The target was the T6SS transcription factor RovC-like DNA binding domain-containing protein from Mesorhizobium.

Target sequence: MEYRAVTKVTTKPGIKEEVPWSDSLTTYDKQHFTTYMRLLDAAADDASREEIAQGILGIDPVQEPERAQKAVRSHLDRANWMVTTGYKEVTTGYKELFAG

Starting nanobody, numbered sequentially along the chain: QLQLQESGPGLVKPSETLSLTCTVSGGSSNIGLQRLGWIRQPPGKGLEWIGHILGGRFTLYNPSLENRVTISVDTSKNQFSLKLSSVTAADTAVYYCARLQFGSDGGPYFAYRGQGTLVTVSS

A model of the two together, with the target as the first chain:
Amino acid sequence: MEYRAVTKVTTKPGIKEEVPWSDSLTTYDKQHFTTYMRLLDAAADDASREEIAQGILGIDPVQEPERAQKAVRSHLDRANWMVTTGYKEVTTGYKELFAG
Amino acid sequence: QLQLQESGPGLVKPSETLSLTCTVSGGSSNIGLQRLGWIRQPPGKGLEWIGHILGGRFTLYNPSLENRVTISVDTSKNQFSLKLSSVTAADTAVYYCARLQFGSDGGPYFAYRGQGTLVTVSS
């Protein structure tokens, strides 16, 4: 049985190579919040960086290997910050994913 | 692959604490990176999300239950637990432990779920 929150898919600009960084949530973070969550899921399943780049970030790791590597690293670093140091900053947005 | 198994008492007295454990086996060795949680289904009703924990420390609970619920992880035993205090007959349900993931549509779903265990609250 699947638990489902109401989620709006928003078309937005492409994935950045380097995530904008702040001690609080950024506009970029809010626009890509579920992407960060999917990145954490993939990491928990031991997905390779190439799999994450192509499957989640939409970057072809064969055509753009340096961009793929940098984008995966920066997004994973930001996602890890969200669920460790910054989790209180993200709690409201996280709860909205589970609003039913 | 990934398997989840609930364990704990099937009968709990009103006002006491319901306590369940979920043992995680198979799949990834990184239980500390997974979103692990509990859902329940009262008789004749739909599934209700209770809450989950990520990274062994980031908890999120259903607002209707958050005053009474605690979810915790023991990574050394590959287990996580549910404690629901001050139970009443309304807490009678089949309880499932589960792993949550986010799909390509951006919504959360329960990717893996245990078989469920009935907990009855009765005098």
């Amino acid at each position: 049985m699947e638990y489902r929150a109401v989620t709006k898919v928003t078309t937005k600009p492409g994935i950045k190579e380097e995530v904008p960084w702040s001690d609080s949530l950024t506009t970029y973070d809010k626009q890509h919040f579920t992407t960060y969550m999917r990145l954490l899921d993939a990491a928990a399943d031991d997905a390779s960086r190439e799999e994450i780049a192509q499957g989640i970030l939409g970057i072809d790791p064969v055509q753009e290997p340096e961009r793929a590597q940098k984008a995966v690293r920066s997004h994973l670093d930001r996602a890890n910050w969200m669920v460790t140091t910054g989790y209180k900053e993200v709690t409201t947005g996280y709860k909205e994913l589970f609003a039913g | 692959q990934l398997q989840l198994q609930e364990s704990g008492p099937g009968l709990v007295k009103p006002s006491e604490t319901l306590s369940l454990t979920c043992t995680v086996s198979g799949g990834s060795s990184n239980i500390g990176l997974q979103r692990l949680g509990w859902i329940r289904q009262p008789p004749g009703k739909g599934l209700e999300w209770i809450g989950h924990i990520l990274g062994g420390r980031f908890t999120l609970y259903n607002p209707s239950l958050e005053n009474r619920v605690t979810i915790s992880v023991d990574t050394s035993k590959n287990q996580f637990s549910l404690k629901l205090s001050s139970v009443t007959a309304a807490d009678t349900a089949v309880y499932y432990c589960a792993r949550l993931q986010f799909g390509s549509d951006g919504g959360p779903y329960f990717a893996y779920r245990g078989q469920g265990t009935l907990v009855t609250v009765s005098s």

All structures and binding effects described here were predicted by computation, not measured in experiments.

## Variant 1: F102Y

The binder's F102, in CDR3, packed against target M37, Y94, L97 and F98, with a backbone hydrogen bond to D41. The F102Y variant showed improved predicted binding and was carried forward. Tyrosine kept only the M37 and D41 contacts. As the pose shifted, binder H52 left target Y94 and F98, while binder L54, F58 and L60 reached target L40, M37 and F33, respectively. The added hydroxyl may have favored this new seating.

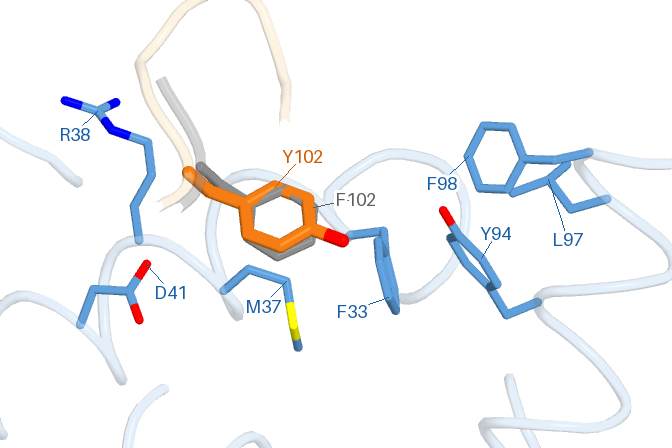
F102Y near target M37, D41 and Y94, with the old side chain gray, the new one orange and target residues blue. Each close-up shows one of several predicted models, with close polar atoms joined by dashes; the text follows the consensus of the predictions, so the two can differ.

## Variant 2: Y102H and G106S

In CDR3, Y102 contacted target M37 and D41, and G106 grazed target T34. Relative to the best design so far, Y102H with G106S made the predicted interaction far weaker. No reliable pose emerged. A smaller, more polar ring may have covered M37 poorly, or serine may have restricted the loop.

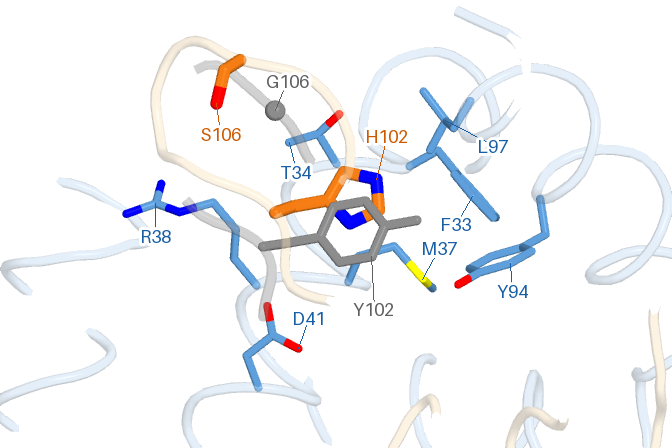
Y102H and G106S near target T34, M37 and D41.

## Variant 3: L33D and G103A

L33 in CDR1 lightly touched target A44, and G103 in CDR3 brushed target T34 and R38. L33D with G103A was a heavy loser for predicted binding. The binder could not be placed with confidence. Such faint original contacts explained little, although a new charge or the loss of a flexible glycine could have disturbed the loops.

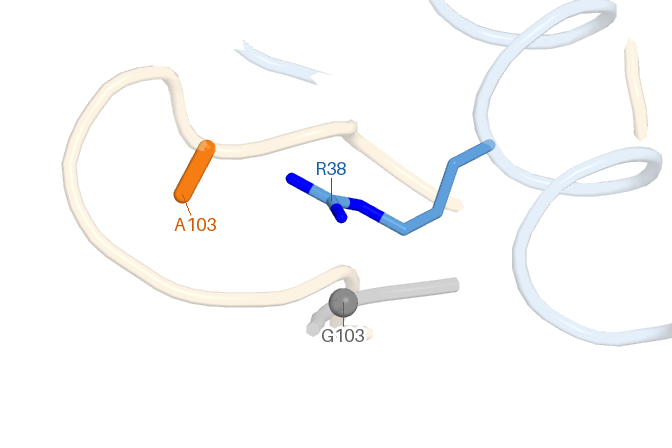
G103A beside target R38, with the variant laid onto the earlier design's pose.

## Variant 4: L60D

L60 in CDR2 lay against target F33 and Y94. For L60D, the predicted binding verdict was strongly unfavorable, and the pose was uncertain. Aspartate probably suited this aromatic patch poorly, since it offers little nonpolar surface and its charge is costly to remove from water.

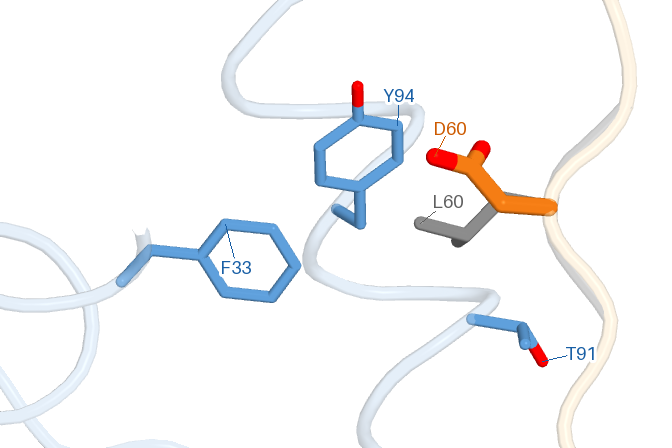
L60D near target F33, T91 and Y94, superimposed on the earlier design's pose.

## Variant 5: L33I and R35L

In CDR1, L33 grazed target A44, while R35 formed a salt bridge with target D41, packed against M37 and hydrogen-bonded to its backbone. The variant with L33I and R35L showed greatly reduced predicted binding and gave no dependable pose. Leucine can make neither of arginine's polar interactions, a plausible cause, although the edits were not separated.

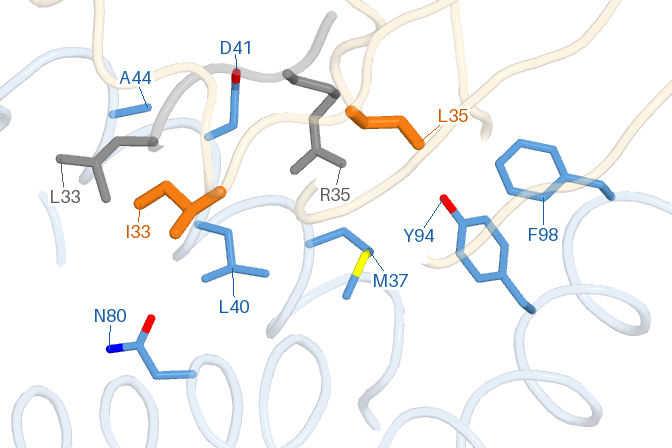
R35L and L33I near target M37, D41 and A44.

## Variant 6: R57D and Y102F

R57 in CDR2 rested on target Y87, and binder Y102 contacted target M37 and D41. Relative to the best design so far, R57D with Y102F made the predicted interaction weaker. The new contacts could not be assigned reliably. The result agreed with the earlier preference for tyrosine at 102, but the charge reversal at 57 may also have contributed.

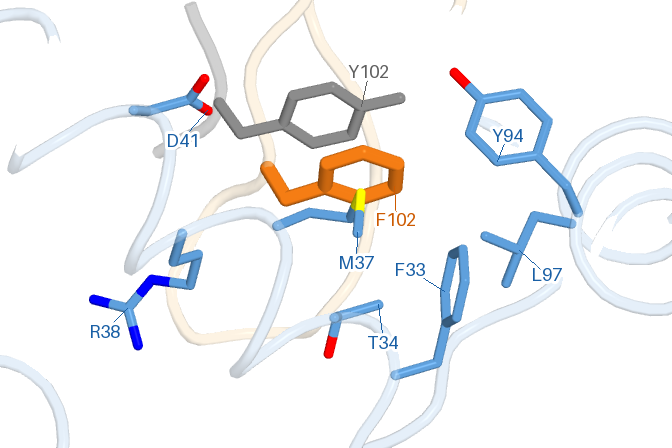
Y102F near target F33, M37 and D41.

## Variant 7: R57Q and L100N

Binder R57 packed against target Y87, whereas L100 in CDR3 only just reached target D41. R57Q with L100N lost by a wide margin in predicted binding and yielded no trustworthy pose. The leucine may have supported the shape of CDR3, but the contacts did not establish a cause.

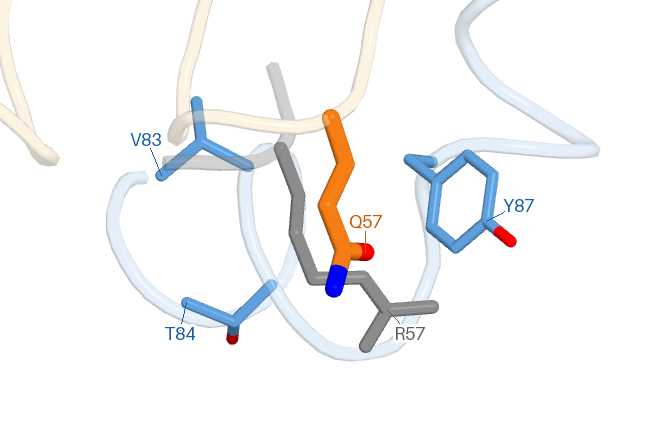
R57Q near target V83, T84 and Y87.

## Variant 8: Q34Y and S104D

Q34 in CDR1 had no stable target contact, and S104 in CDR3 brushed target R38. For Q34Y with S104D, the predicted binding verdict was favorable, and both edits were kept. Y34 packed against target A44, and D104 formed a salt bridge with target R38. In the shifted pose, binder L54 gained target V83, and binder Y102 replaced L60 against target F33. Ring packing, charge pairing or both could have helped.

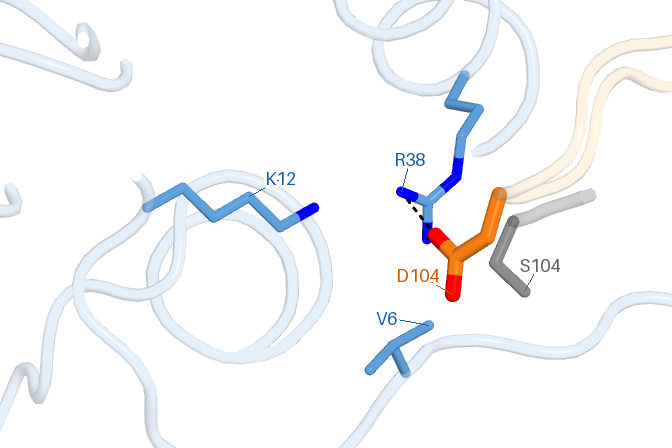
S104D with target V6, K12 and R38.

## Variant 9: L60I and Q101L

Binder L60 now lay on target F98, while Q101 in CDR3 packed against target Y3 and D41 and hydrogen-bonded to D45. The variant with L60I and Q101L showed improved predicted binding and became the best design so far. I60 met target Y94, L101 kept only the D41 contact, and binder Y102 gained target R38. Better nonpolar fit at either edited site may have outweighed the lost hydrogen bond.

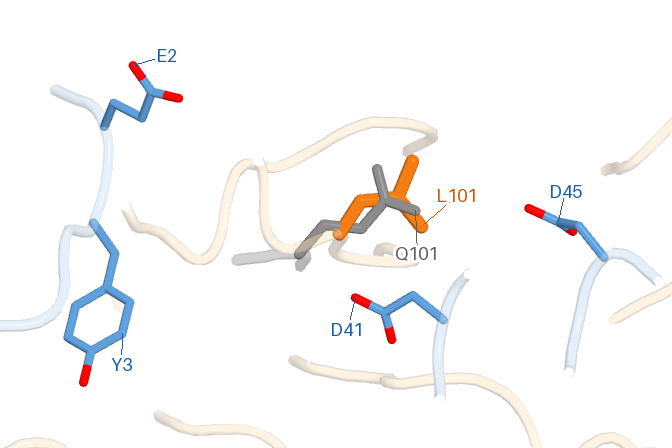
Q101L near target Y3, D41 and D45.

## Variant 10: L101H

Binder L101 packed against target D41. Relative to the best design so far, L101H made the predicted interaction weaker. Histidine kept that contact and restored a hydrogen bond to target D45, but binder Y102 lost target R38. As with glutamine, a polar link to D45 seemed less useful than the fit of leucine.

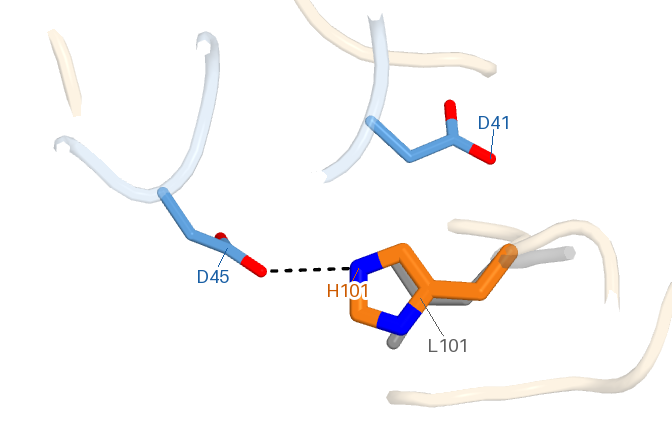
L101H beside target D41 and D45.

## Variant 11: G32L and L33N

In CDR1, G32 made no lasting target contact, and L33 skimmed target A44. G32L with L33N was about neutral for predicted binding and was not kept. L32 found no steady partner, N33 still skimmed A44, and binder S28 gained a hydrogen bond to target D46. Both positions were probably peripheral enough to accept these side chains.

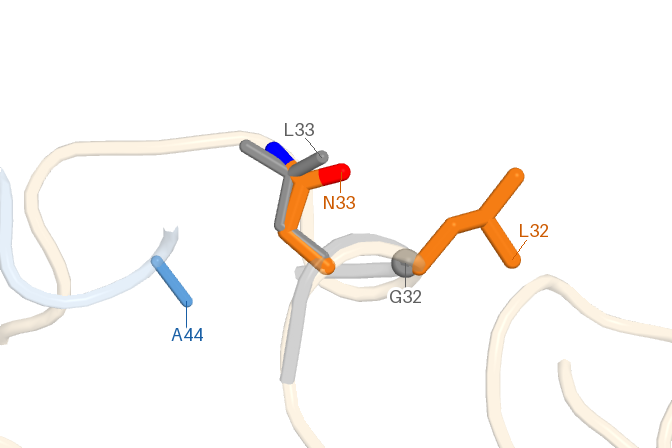
L33N and G32L with target A44.

## Variant 12: R57S

Binder R57 both packed against and hydrogen-bonded to target Y87. For R57S, the predicted binding verdict was roughly neutral, and arginine stayed. Serine retained the hydrogen bond without the packing. Binder L33 settled on target A44, while binder L54, F58 and Y102 lost target L40, V90 and R38, respectively. A long, positive side chain appeared unnecessary at 57.

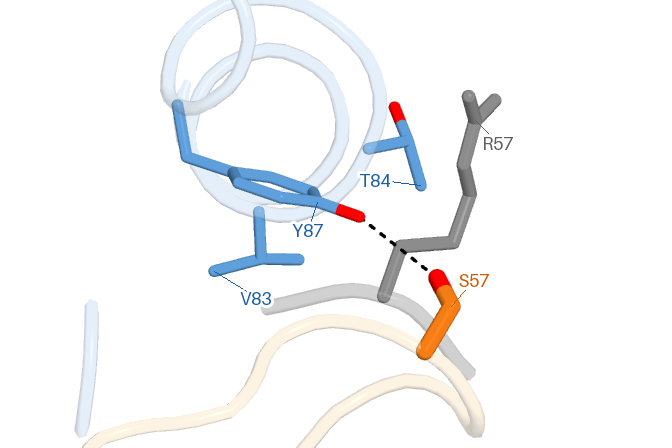
R57S near target V83, T84 and Y87.

## Variant 13: R57G and G107R

Binder R57 engaged target Y87, while G107 in CDR3 had no consistent target partner. The variant with R57G and G107R showed reduced predicted binding. Neither new residue held a target contact, and the pose moved. Binder R35 lost its hydrogen bond to target M37, binder L54 exchanged target L40 and V83 for Y94, and binder I60 gained target K95. Releasing Y87 or altering either loop's flexibility could have been responsible.

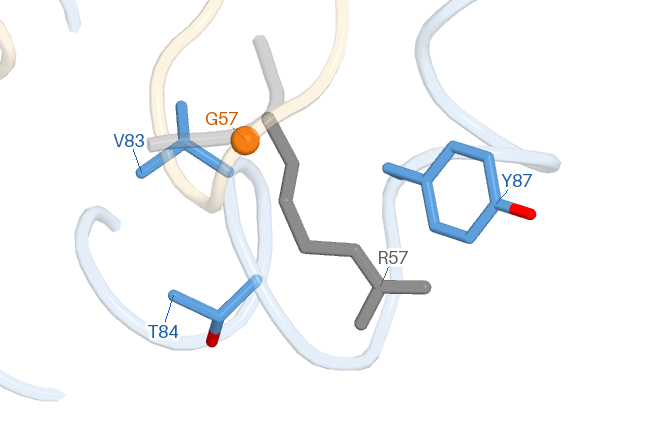
R57G with target V83, T84 and Y87.

## Variant 14: D104S and D105G

In CDR3, D104 and D105 formed salt bridges with target R38 and R4, respectively. Relative to the best design so far, D104S with D105G left the predicted interaction about as strong, and neither edit was adopted. S104 packed against R38, G105 had no stable contact, and binder E66 lost its salt bridge with target K95. These charge pairs apparently added little, as is common where water competes for them.

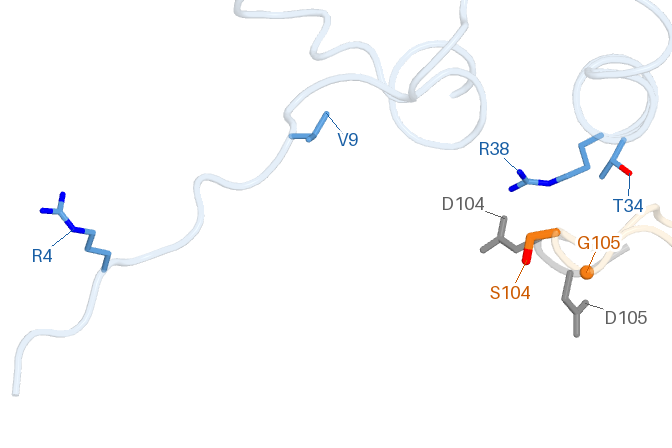
D104S and D105G near target R4, T34 and R38.

## Variant 15: L54F and Y109H

L54 in CDR2 packed against target L40 and V83, and Y109 in CDR3 brushed target E2, Y3 and R4. L54F with Y109H was a loser for predicted binding. F54 kept only V83, and H109 had no steady contact. The pose shifted, adding some contacts but removing the packing of binder R57 and F58 on target Y87 and V90, respectively. Phenylalanine may have been too bulky, though the edit at 109 could also have mattered.

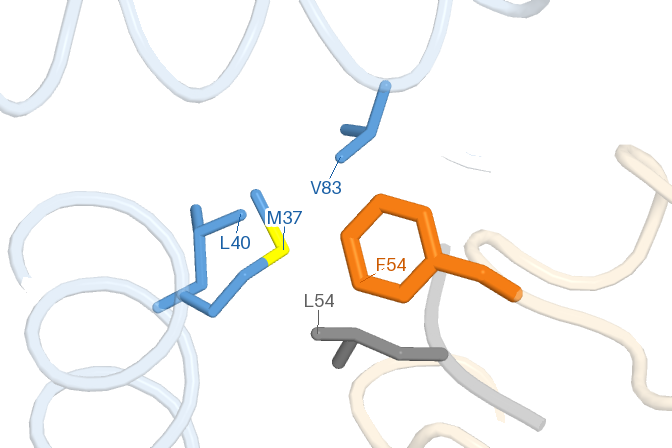
L54F near target M37, L40 and V83.

## Variant 16: R57I and I60F

In CDR2, R57 packed against and hydrogen-bonded to target Y87, and I60 lay on target Y94. For R57I with I60F, the predicted binding verdict was strongly unfavorable. I57 lost Y87, while F60 contacted target Y94 and F98. The pose moved, separating binder L54, F58 and E66 from target L40, V90 and K95, respectively. The larger ring, the missing hydrogen bond or both may have unseated CDR2.

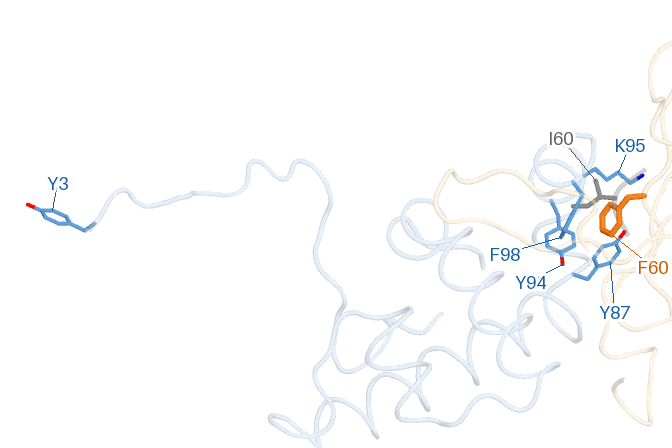
I60F near target Y94, K95 and F98.

## Variant 17: Y102Q

Binder Y102 packed against target F33, M37 and R38, with a backbone hydrogen bond to D41. The Y102Q variant showed reduced predicted binding. Glutamine traded F33 for target T34 and kept the rest, but the pose shifted. Binder R35 and H52 gained target Y94, while R35 lost target M37 and binder L54 lost target L40. The tyrosine ring probably helped position the surrounding interface.

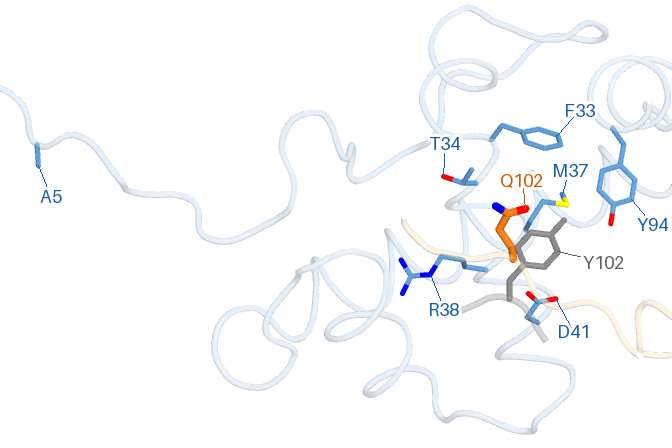
Y102Q near target F33, T34, M37, R38 and D41.

## Variant 18: P108L and F110I

Neither P108 nor F110 in CDR3 held a steady target contact. P108L with F110I was a winner for predicted binding, and both edits were carried forward. L108 lightly touched target Y3, R4 and A5, and I110 brushed target M1, E2 and Y3, while binder Y102 lost target R38. These faint contacts did not readily explain the gain, although the loop may have accommodated the target's N-terminal segment better.

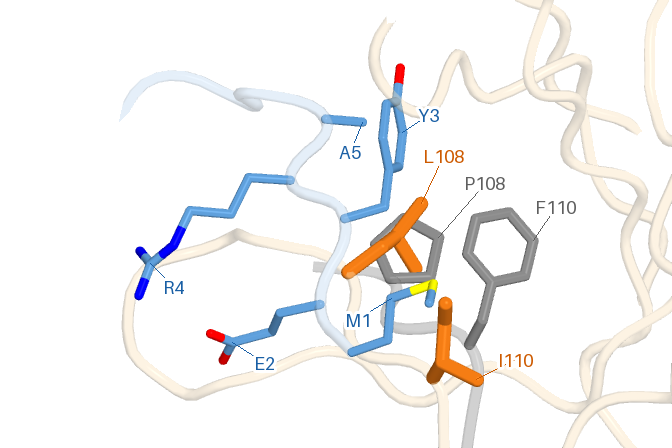
P108L and F110I beside target residues M1 to A5.

## Variant 19: R35Y and L54I

Binder R35 engaged target M37 and formed a salt bridge with D41, while binder L54 packed against target L40 and V83. For R35Y with L54I, the predicted binding verdict was strongly unfavorable, and no reliable pose was found. As with R35L, loss of arginine's charge and hydrogen bonding was a plausible cause, but isoleucine's different branching could also have interfered.

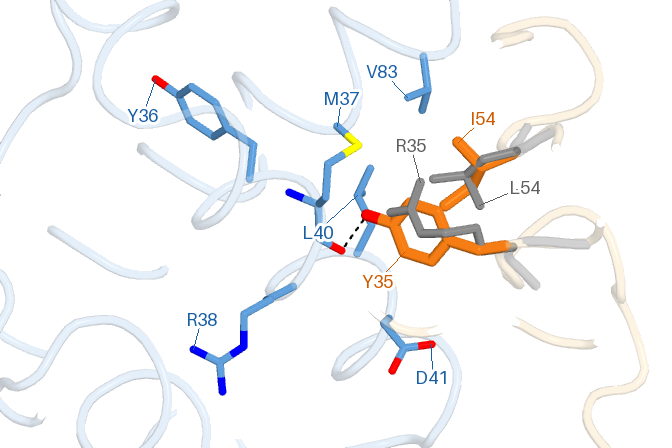
R35Y and L54I near target M37, L40, D41 and V83.

## The final design and what the predictions favored

The best design overall was variant 18, predicted to bind far better than the start and modelled with a confident interface. It carried Q34Y, L60I, Q101L, Y102 from the F102Y edit, S104D, P108L and F110I.

Final sequence: QLQLQESGPGLVKPSETLSLTCTVSGGSSNIGLYRLGWIRQPPGKGLEWIGHILGGRFTIYNPSLENRVTISVDTSKNQFSLKLSSVTAADTAVYYCARLLYGDDGGLYIAYRGQGTLVTVSS

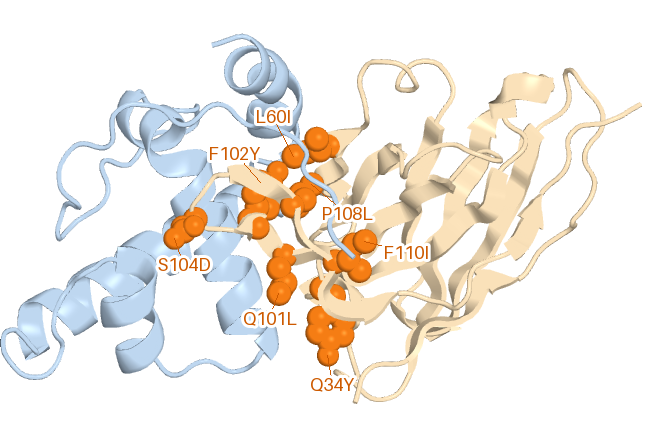
The final complex, with the target pale blue, the binder pale orange and side chains that differ from the start as orange spheres.

The predictions favored a binder centered on the target's helical residues M37 and D41. Binder R35 engaged both, and binder R99, never edited, paired with target D45. Tyrosine was preferred to phenylalanine or glutamine at binder position 102, and leucine to histidine at 101. Binder Y34 covered target A44, although its effect was never isolated.

Beside this center, the favored CDR2 offered nonpolar side chains: L54 against target L40 and V83, the unedited F58 against target F33, M37, V83 and V90, and I60 against target Y94 and F98. Binder position 57 accepted arginine or serine, both able to hydrogen-bond to target Y87. Aliphatic residues at binder 108 and 110 were favored as a pair near the target's N-terminus, whereas the charges at 104 and 105 appeared dispensable.

The predictions argued most directly against aspartate at binder position 60. With less certainty, because the edits came in pairs, they also argued against replacing R35, placing larger rings at 54 or 60, and substituting the CDR3 glycines. An extra hydrogen bond or salt bridge was not reliably rewarded, so the favored side chains were those that fitted while preserving the contacts around target M37, L40 and D41.